Designing an antibody against ThiS

An arginine on a loop of ThiS, a bacterial sulfur carrier protein, sits where the heavy (VH) and light (VL) variable domains of our antibody both meet the target. All structures and binding outcomes here are computed rather than measured, so they may be mistaken.

Target: MNIVVNGCERDVPEDVTVADLIKLVGHAPDGRGIAAARNGEVVNRHRWGATAVEEGDRVEILGAVQGG

Starting design: VH: EVQLVESGGGLVQPGGSLKLSCAASGFTLGNYWMHWVRQASGKGLEWVGRIERKSNSKATAYAASMRGRLTISRDDSKNTAFLQMNSLKSDDTAMYYCVIEKDSVFAQWGQGTLVTVSS VL: DIVMTQSPLSLSVTPGEPASISCRSSQSLDDDYDYNSLEWYLQKPGQSPQPLIYLTTNRVSGVPDRFSGSGSGTDFTLKIIRVEAEDAGTYYCMQLGPYTETFGQGTRLEIK

Co-folded model of the target and the binder:
Amino acid sequence: MNIVVNGCERDVPEDVTVADLIKLVGHAPDGRGIAAARNGEVVNRHRWGATAVEEGDRVEILGAVQGG
Amino acid sequence: EVQLVESGGGLVQPGGSLKLSCAASGFTLGNYWMHWVRQASGKGLEWVGRIERKSNSKATAYAASMRGRLTISRDDSKNTAFLQMNSLKSDDTAMYYCVIEKDSVFAQWGQGTLVTVSS
Amino acid sequence: DIVMTQSPLSLSVTPGEPASISCRSSQSLDDDYDYNSLEWYLQKPGQSPQPLIYLTTNRVSGVPDRFSGSGSGTDFTLKIIRVEAEDAGTYYCMQLGPYTETFGQGTRLEIK
Repeated sequence: MNIVVNGCERDVPEDVTVADLIKLVGHAPDGRGIAAARNGEVVNRHRWGATAVEEGDRVEILGAVQGG
Repeated sequence: EVQLVESGGGLVQPGGSLKLSCAASGFTLGNYWMHWVRQASGKGLEWVGRIERKSNSKATAYAASMRGRLTISRDDSKNTAFLQMNSLKSDDTAMYYCVIEKDSVFAQWGQGTLVTVSS
Repeated sequence: DIVMTQSPLSLSVTPGEPASISCRSSQSLDDDYDYNSLEWYLQKPGQSPQPLIYLTTNRVSGVPDRFSGSGSGTDFTLKIIRVEAEDAGTYYCMQLGPYTETFGQGTRLEIK
């Protein structure tokens, strides 16, 4: 499926989660210093692995923020 | 039609074991985190535990009061999840619901299966 | 496990009047970005629970706009502007935590 991650188009497998996208963009599975939003809506770090993305979704992943 | 159907409830003696099933139809259960929630008659909801999707290695978590007595598992090829309950006590008597988490919401609930633990 | 405490435990409201239900957590639910994983559910008599609110303020699709959620930290509120007969049932708050999820003990809403 085709999605937008941090403004860049990506072709990813079906049923990819926000957690999977964070691994593609970042590298910290513990999620420290990372925030994610899907279509403008925050996805809490404890639910990244539960949040599937869909065709045409826009996902924003912010890394390396100061505790917040 | 999207449905979750629990089964396997019934009467069991204290110290006994029971395995509940949650069968999904109309969608692929393997794509979702699944939860068990229980409710004793006339009481509130109590979260029991969860199992994560297959891509998260089916990781599990349990309420503190339930650890060591319960095992949640899933067989995604059968579109079914399970709750194995051991060392049952009378205060485990409740209606047991399976629940699907979608977009961080407990979005889909089954109708429940009744477990009665009685001498 | 995070303890969720609701008040009142029971509420009787005349149709058309407002209702307010409080939920307090044993520890802050604030995330690194000040987002709260606090939800509200309604269980109507004889039914499975249904979701109303997620992320403290967001209405689930199909939920009337007379329902609103607010709060942060440890204190959260569900408000119903004009209660209708169909709103009768038991309301639960629930937190989605880092390790476990927990429900409040419930608030029964009766319509006079």

Numbering runs sequentially along each chain. That target arginine, Arg47, forms salt bridges with VH Glu101 and VL Glu101 and lies against VH Trp33 and VL Leu96. Each mutant is built on the best design so far, the working design, and replaces it only by improving on it.

What does VL Y99K do in CDR-L3?

Prediction: The mutant is a poorer predicted binder. VL Tyr99 has no steady hold on the target, and the lysine version cannot be placed reliably, so contacts do not explain the loss.

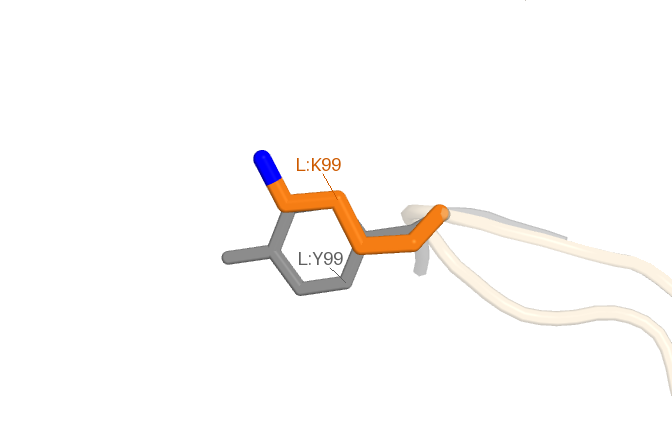
VL Y99K is overlaid on the earlier pose with no target residue near enough to draw; close-ups show old side chains in gray, new ones in orange and target residues in blue. Throughout, dashed lines are the polar contacts of just the one model drawn; the text goes by what most predictions agree on, which may be fewer bonds.

What if we combine VH W33Y, VH S104G and VL Y35W?

Prediction: Predicted binding is far weaker. VH Trp33 rests on target Arg47, Gly49 and Ala50 and hydrogen-bonds to the Gly49 backbone, while VH Ser104 touches Arg47 and VL Tyr35 touches target Val42. A smaller ring may not replace the tryptophan, but the mutant's placement is uncertain and no mutation can be blamed alone.

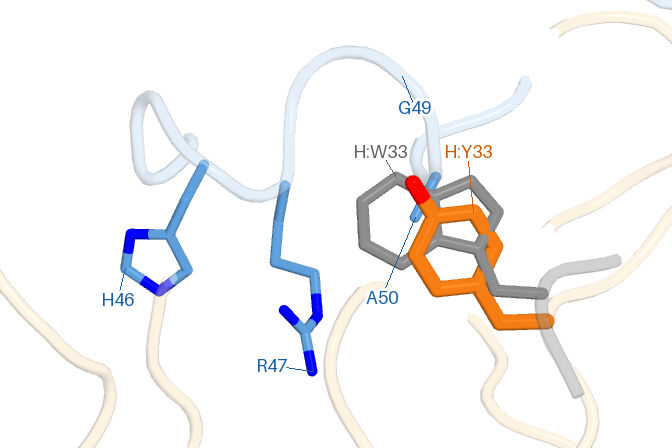
VH W33Y is shown with target His46, Arg47, Gly49 and Ala50.

How does VL D31H fare in CDR-L1?

Prediction: It gives weaker predicted binding. VL Asp31 only grazes target Arg45, and the histidine's position is unclear. Opposite charges attract without close contact, so losing the acid may be the cost.

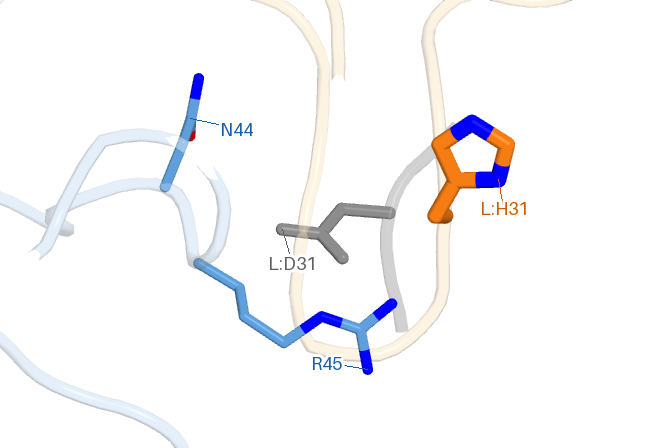
VL D31H is shown with target Asn44 and Arg45.

And VL Y33D, in the same loop?

Prediction: Predicted binding is about the same. The tyrosine lies on target Ala35 and Val65, whereas the aspartate finds no lasting partner. VL Tyr35 also leaves target Val42, while VH Asn56 meets target Gly49. The ring seems dispensable, but without a gain we keep the starting design.

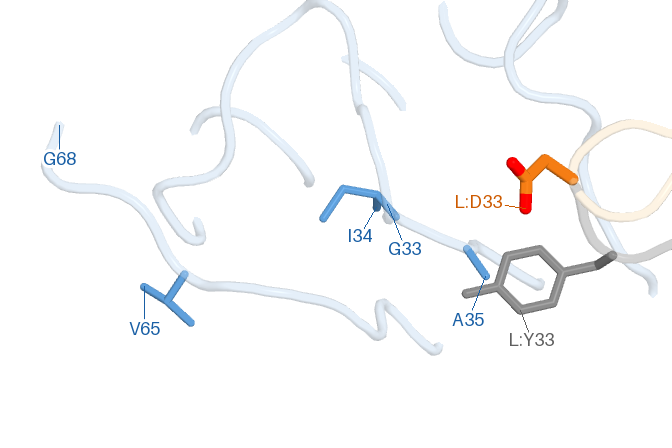
VL Y33D is shown with target Gly33, Ile34, Ala35, Val65 and Gly68.

What would you expect of VH R50H in CDR-H2?

Prediction: This is a poorer predicted binder. VH Arg50 sits near the like charge of target Arg47, so removing it might seem helpful. The mutant has no trustworthy pose, and the contacts leave the result unexplained.

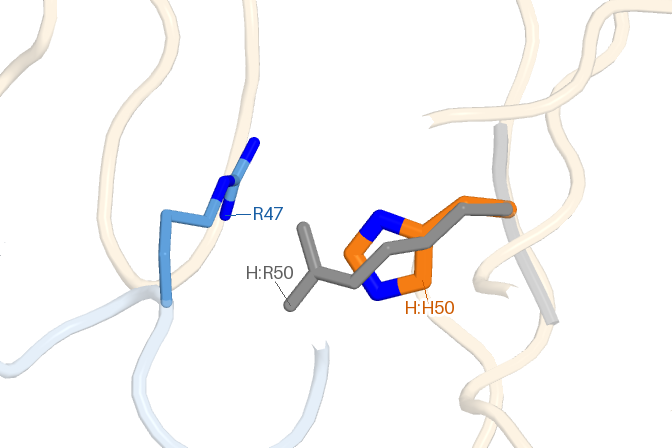
VH R50H is overlaid on the earlier pose beside target Arg47.

What happens with VL Y54R, in the framework?

Prediction: Predicted binding is stronger. The tyrosine leans on target Glu41 and hydrogen-bonds to it; the arginine makes a salt bridge instead. A full positive charge probably suits this carboxylate better than a neutral hydroxyl does. This mutant becomes the working design.

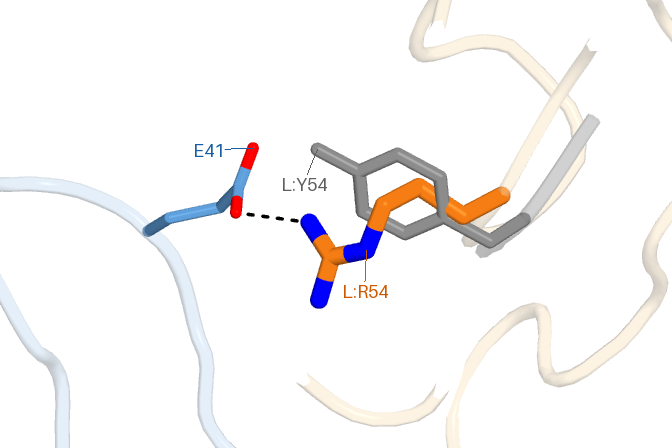
VL Y54R is shown with target Glu41.

Where does VH N31S, in CDR-H1, take us?

Prediction: We get a better predicted binder. Asparagine and serine both hydrogen-bond to target Asp15, but now VH Arg53 forms a salt bridge with Asp15, as does VL Asp31 with target Arg45. Perhaps the shorter side chain lets these charges settle closer. Serine joins VL Arg54 in the working design.

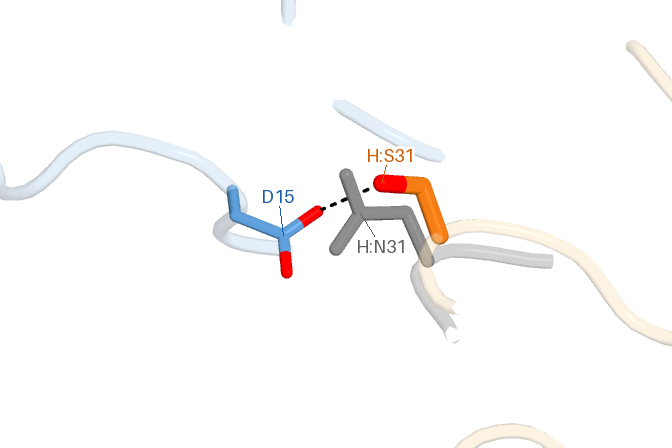
VH N31S is shown with target Asp15.

How about VH S31Q, VH W33F and VL L55A together?

Prediction: The combination is a much poorer predicted binder. It alters the serine bonded to target Asp15, the tryptophan beside target Arg47, and a CDR-L2 leucine resting on target Glu41. No dependable pose emerges. Phenylalanine lacks tryptophan's ring NH for hydrogen bonding, though any of these mutations could contribute.

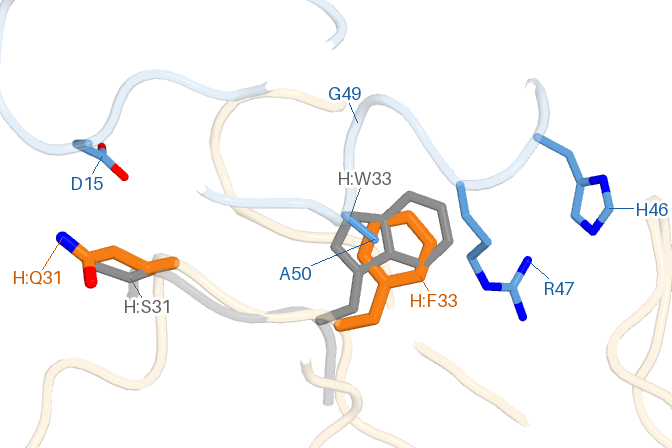
VH W33F and S31Q are shown with target Asp15, His46, Arg47, Gly49 and Ala50.

What does VH S104D do in CDR-H3?

Prediction: Predicted binding becomes far weaker. In the working design, the serine just brushes target Arg47 and Thr51. The aspartate lies against target Asn44, Arg45 and His46 and hydrogen-bonds along that stretch, but the antibody sits in a different pose. These new contacts may come at the price of a better overall fit.

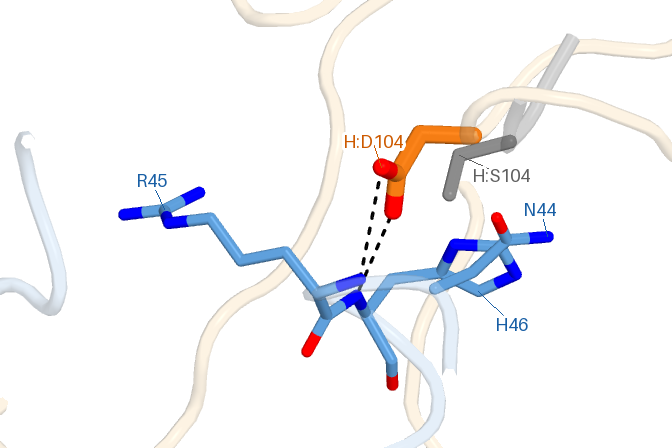
VH S104D is shown with target Asn44, Arg45 and His46, with the old binder overlaid on the new pose.

Suppose we make VH R50N, VL Y35D and VL L55Y?

Prediction: A far poorer predicted binder results. Beforehand, VH Arg50 is near target Arg47, VL Leu55 touches target Glu41, and VL Tyr35 covers target Val42 while its backbone bonds to target Asn44. An aspartate may be ill suited to that nonpolar valine, but the new contacts are uncertain and the causes cannot be separated.

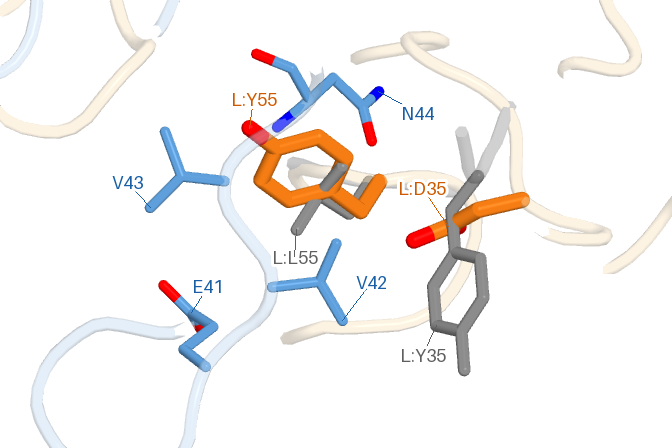
VL Y35D and L55Y are overlaid on the earlier pose with target Glu41, Val42, Val43 and Asn44.

What follows from VH S31A, VL Y35H and VL G97P?

Prediction: Predicted binding is weaker. VL His35 keeps the tyrosine's contacts with target Val42 and Asn44. However, VH Ala31 has no hydroxyl for target Asp15, and VL Pro97 loses the glycine's backbone hydrogen bond to target Arg47. The links from VL Asp31 to target Arg45 and VL Ser37 to Asn44 also go. Together, these polar losses plausibly explain the decline.

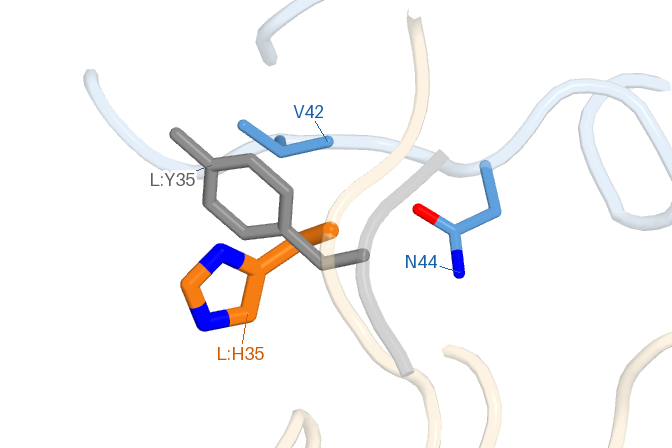
VL Y35H is shown with target Val42 and Asn44.

How do VH R53N, VH K102Q and VL S37P fare as a group?

Prediction: They make a much poorer predicted binder. VH Arg53 holds target Asp15 and Thr17, whereas the asparagine bonds to the target's Gly49 backbone, as VH Asn56 now does. VH Ser31 also releases Asp15. VH Gln102 loses the lysine's salt bridge to target Glu54, and VL Pro37 loses the serine's hydrogen bond to target Asn44. Leaving target acids unpaired is a likely part of the cost.

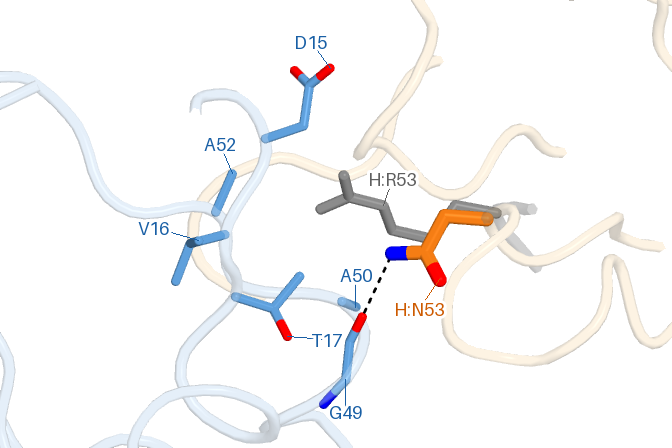
VH R53N is shown with target Asp15, Val16, Thr17, Gly49, Ala50 and Ala52.

What would VL Y33T change?

Prediction: Predicted binding hardly moves. The tyrosine, which in this working design rests on target Gly33, gives way to a threonine hydrogen-bonded to target Arg45. The trade appears even, and tyrosine stays.

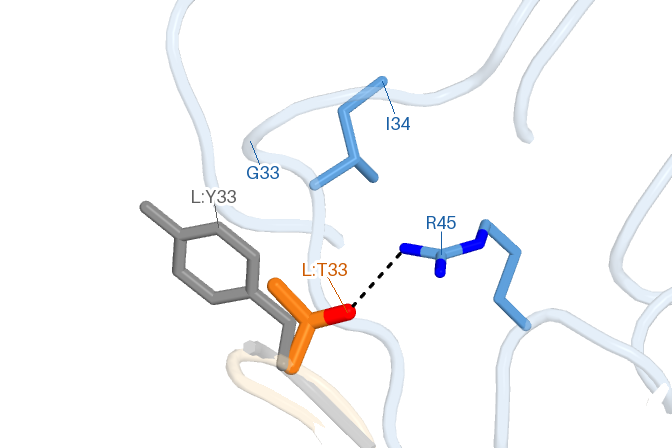
VL Y33T is shown with target Gly33, Ile34 and Arg45.

What about VL E101H in CDR-L3?

Prediction: The mutant is a comparable predicted binder. A hydrogen bond replaces the salt bridge to target Arg47, while VL Asp31 and Tyr33 lose their contacts with target Arg45 and Gly33, respectively. A polar partner may suffice here, though the working design keeps glutamate.

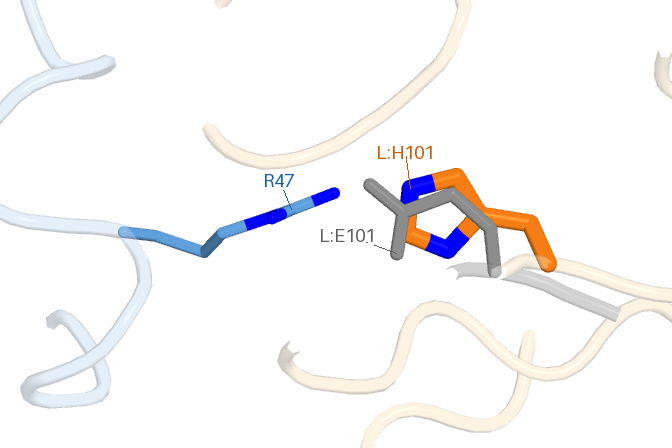
VL E101H is shown with target Arg47.

How does VL Y33N compare?

Prediction: Predicted binding is essentially unchanged. In place of the ring's packing on target Gly33, asparagine only skims target Gly33, Ile34 and Arg45. The position again looks tolerant, and the mutation is not kept.

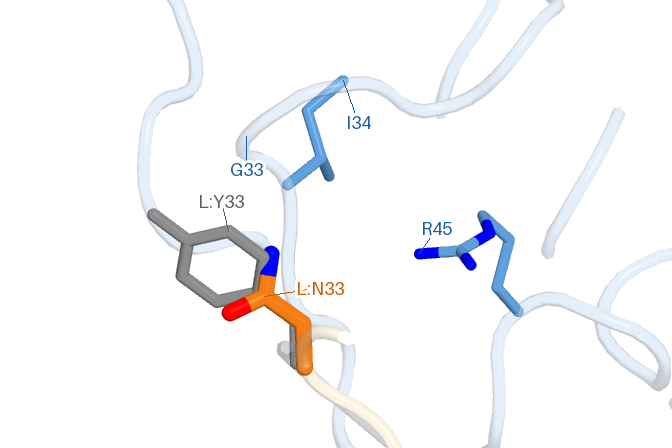
VL Y33N is shown with target Gly33, Ile34 and Arg45.

What if we combine VL Y33D, S37I and L55M?

Prediction: This mutant is a better predicted binder. VL Asp33 leaves target Gly33 and takes over the salt bridge to target Arg45 from VL Asp31. VL Ile37 trades a hydrogen bond to target Asn44 for packing on Asn44 and His46, and VL Met55 touches target Glu41 as leucine does. Nearby, VL Asp34 shifts from Asn44 to His46, bonding to its backbone, and VL Tyr35 settles against Asn44.

A closer fit of CDR-L1 may explain the gain. Since VL Y33D alone is neutral in the starting design and the others are untested singly, the credit belongs to the set, which we keep.

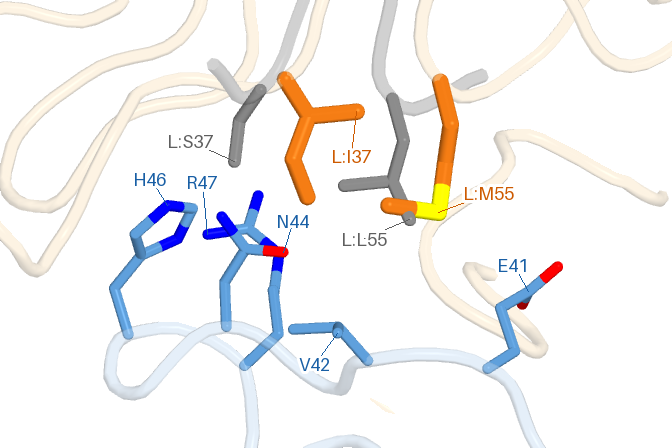
VL S37I and L55M are shown with target Glu41, Val42, Asn44, His46 and Arg47.

The best design overall carries VH N31S and VL Y33D, S37I, Y54R and L55M. Its predicted binding is far stronger than that of the starting design, with moderate confidence in the modelled interface.

Final design: VH: EVQLVESGGGLVQPGGSLKLSCAASGFTLGSYWMHWVRQASGKGLEWVGRIERKSNSKATAYAASMRGRLTISRDDSKNTAFLQMNSLKSDDTAMYYCVIEKDSVFAQWGQGTLVTVSS VL: DIVMTQSPLSLSVTPGEPASISCRSSQSLDDDDDYNILEWYLQKPGQSPQPLIRMTTNRVSGVPDRFSGSGSGTDFTLKIIRVEAEDAGTYYCMQLGPYTETFGQGTRLEIK

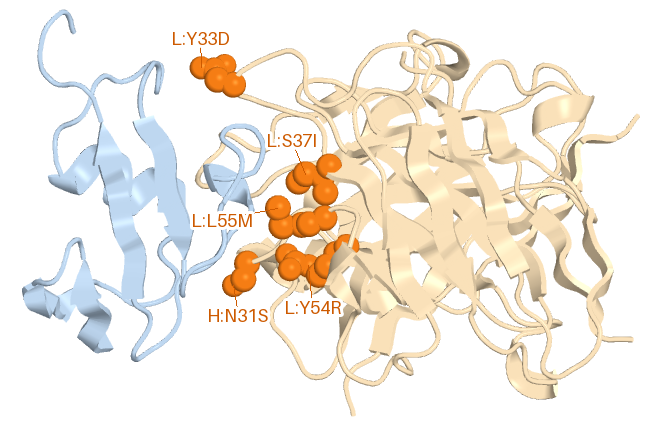
The final complex shows the target in pale blue, the binder in pale orange and side chains that differ from the start as orange spheres.

So what does ThiS want from a binder? The predictions favor surrounding target Arg47 with packing from VH Trp33 and VL Leu96, an acid at VH Glu101, the backbone of VL Gly97, and glutamate or histidine at VL position 101. Around that center they favor complementary charges: VL Arg54 for target Glu41, VH Arg53 beside a small polar VH Ser31 for target Asp15, VH Lys102 for target Glu54, and VH Asp103 for target Arg38. Along target Asn44 to His46, they favor CDR-L1 acids together with packing from VL Tyr35 and Ile37, although VL position 33 alone accepts several side chains.

The predictions argue against aspartate at VH position 104, histidine at VH 50 or VL 31, and lysine at VL 99. Smaller rings at VH 33 and prolines at VL 37 or 97 also look risky, though that evidence comes only from combined mutations.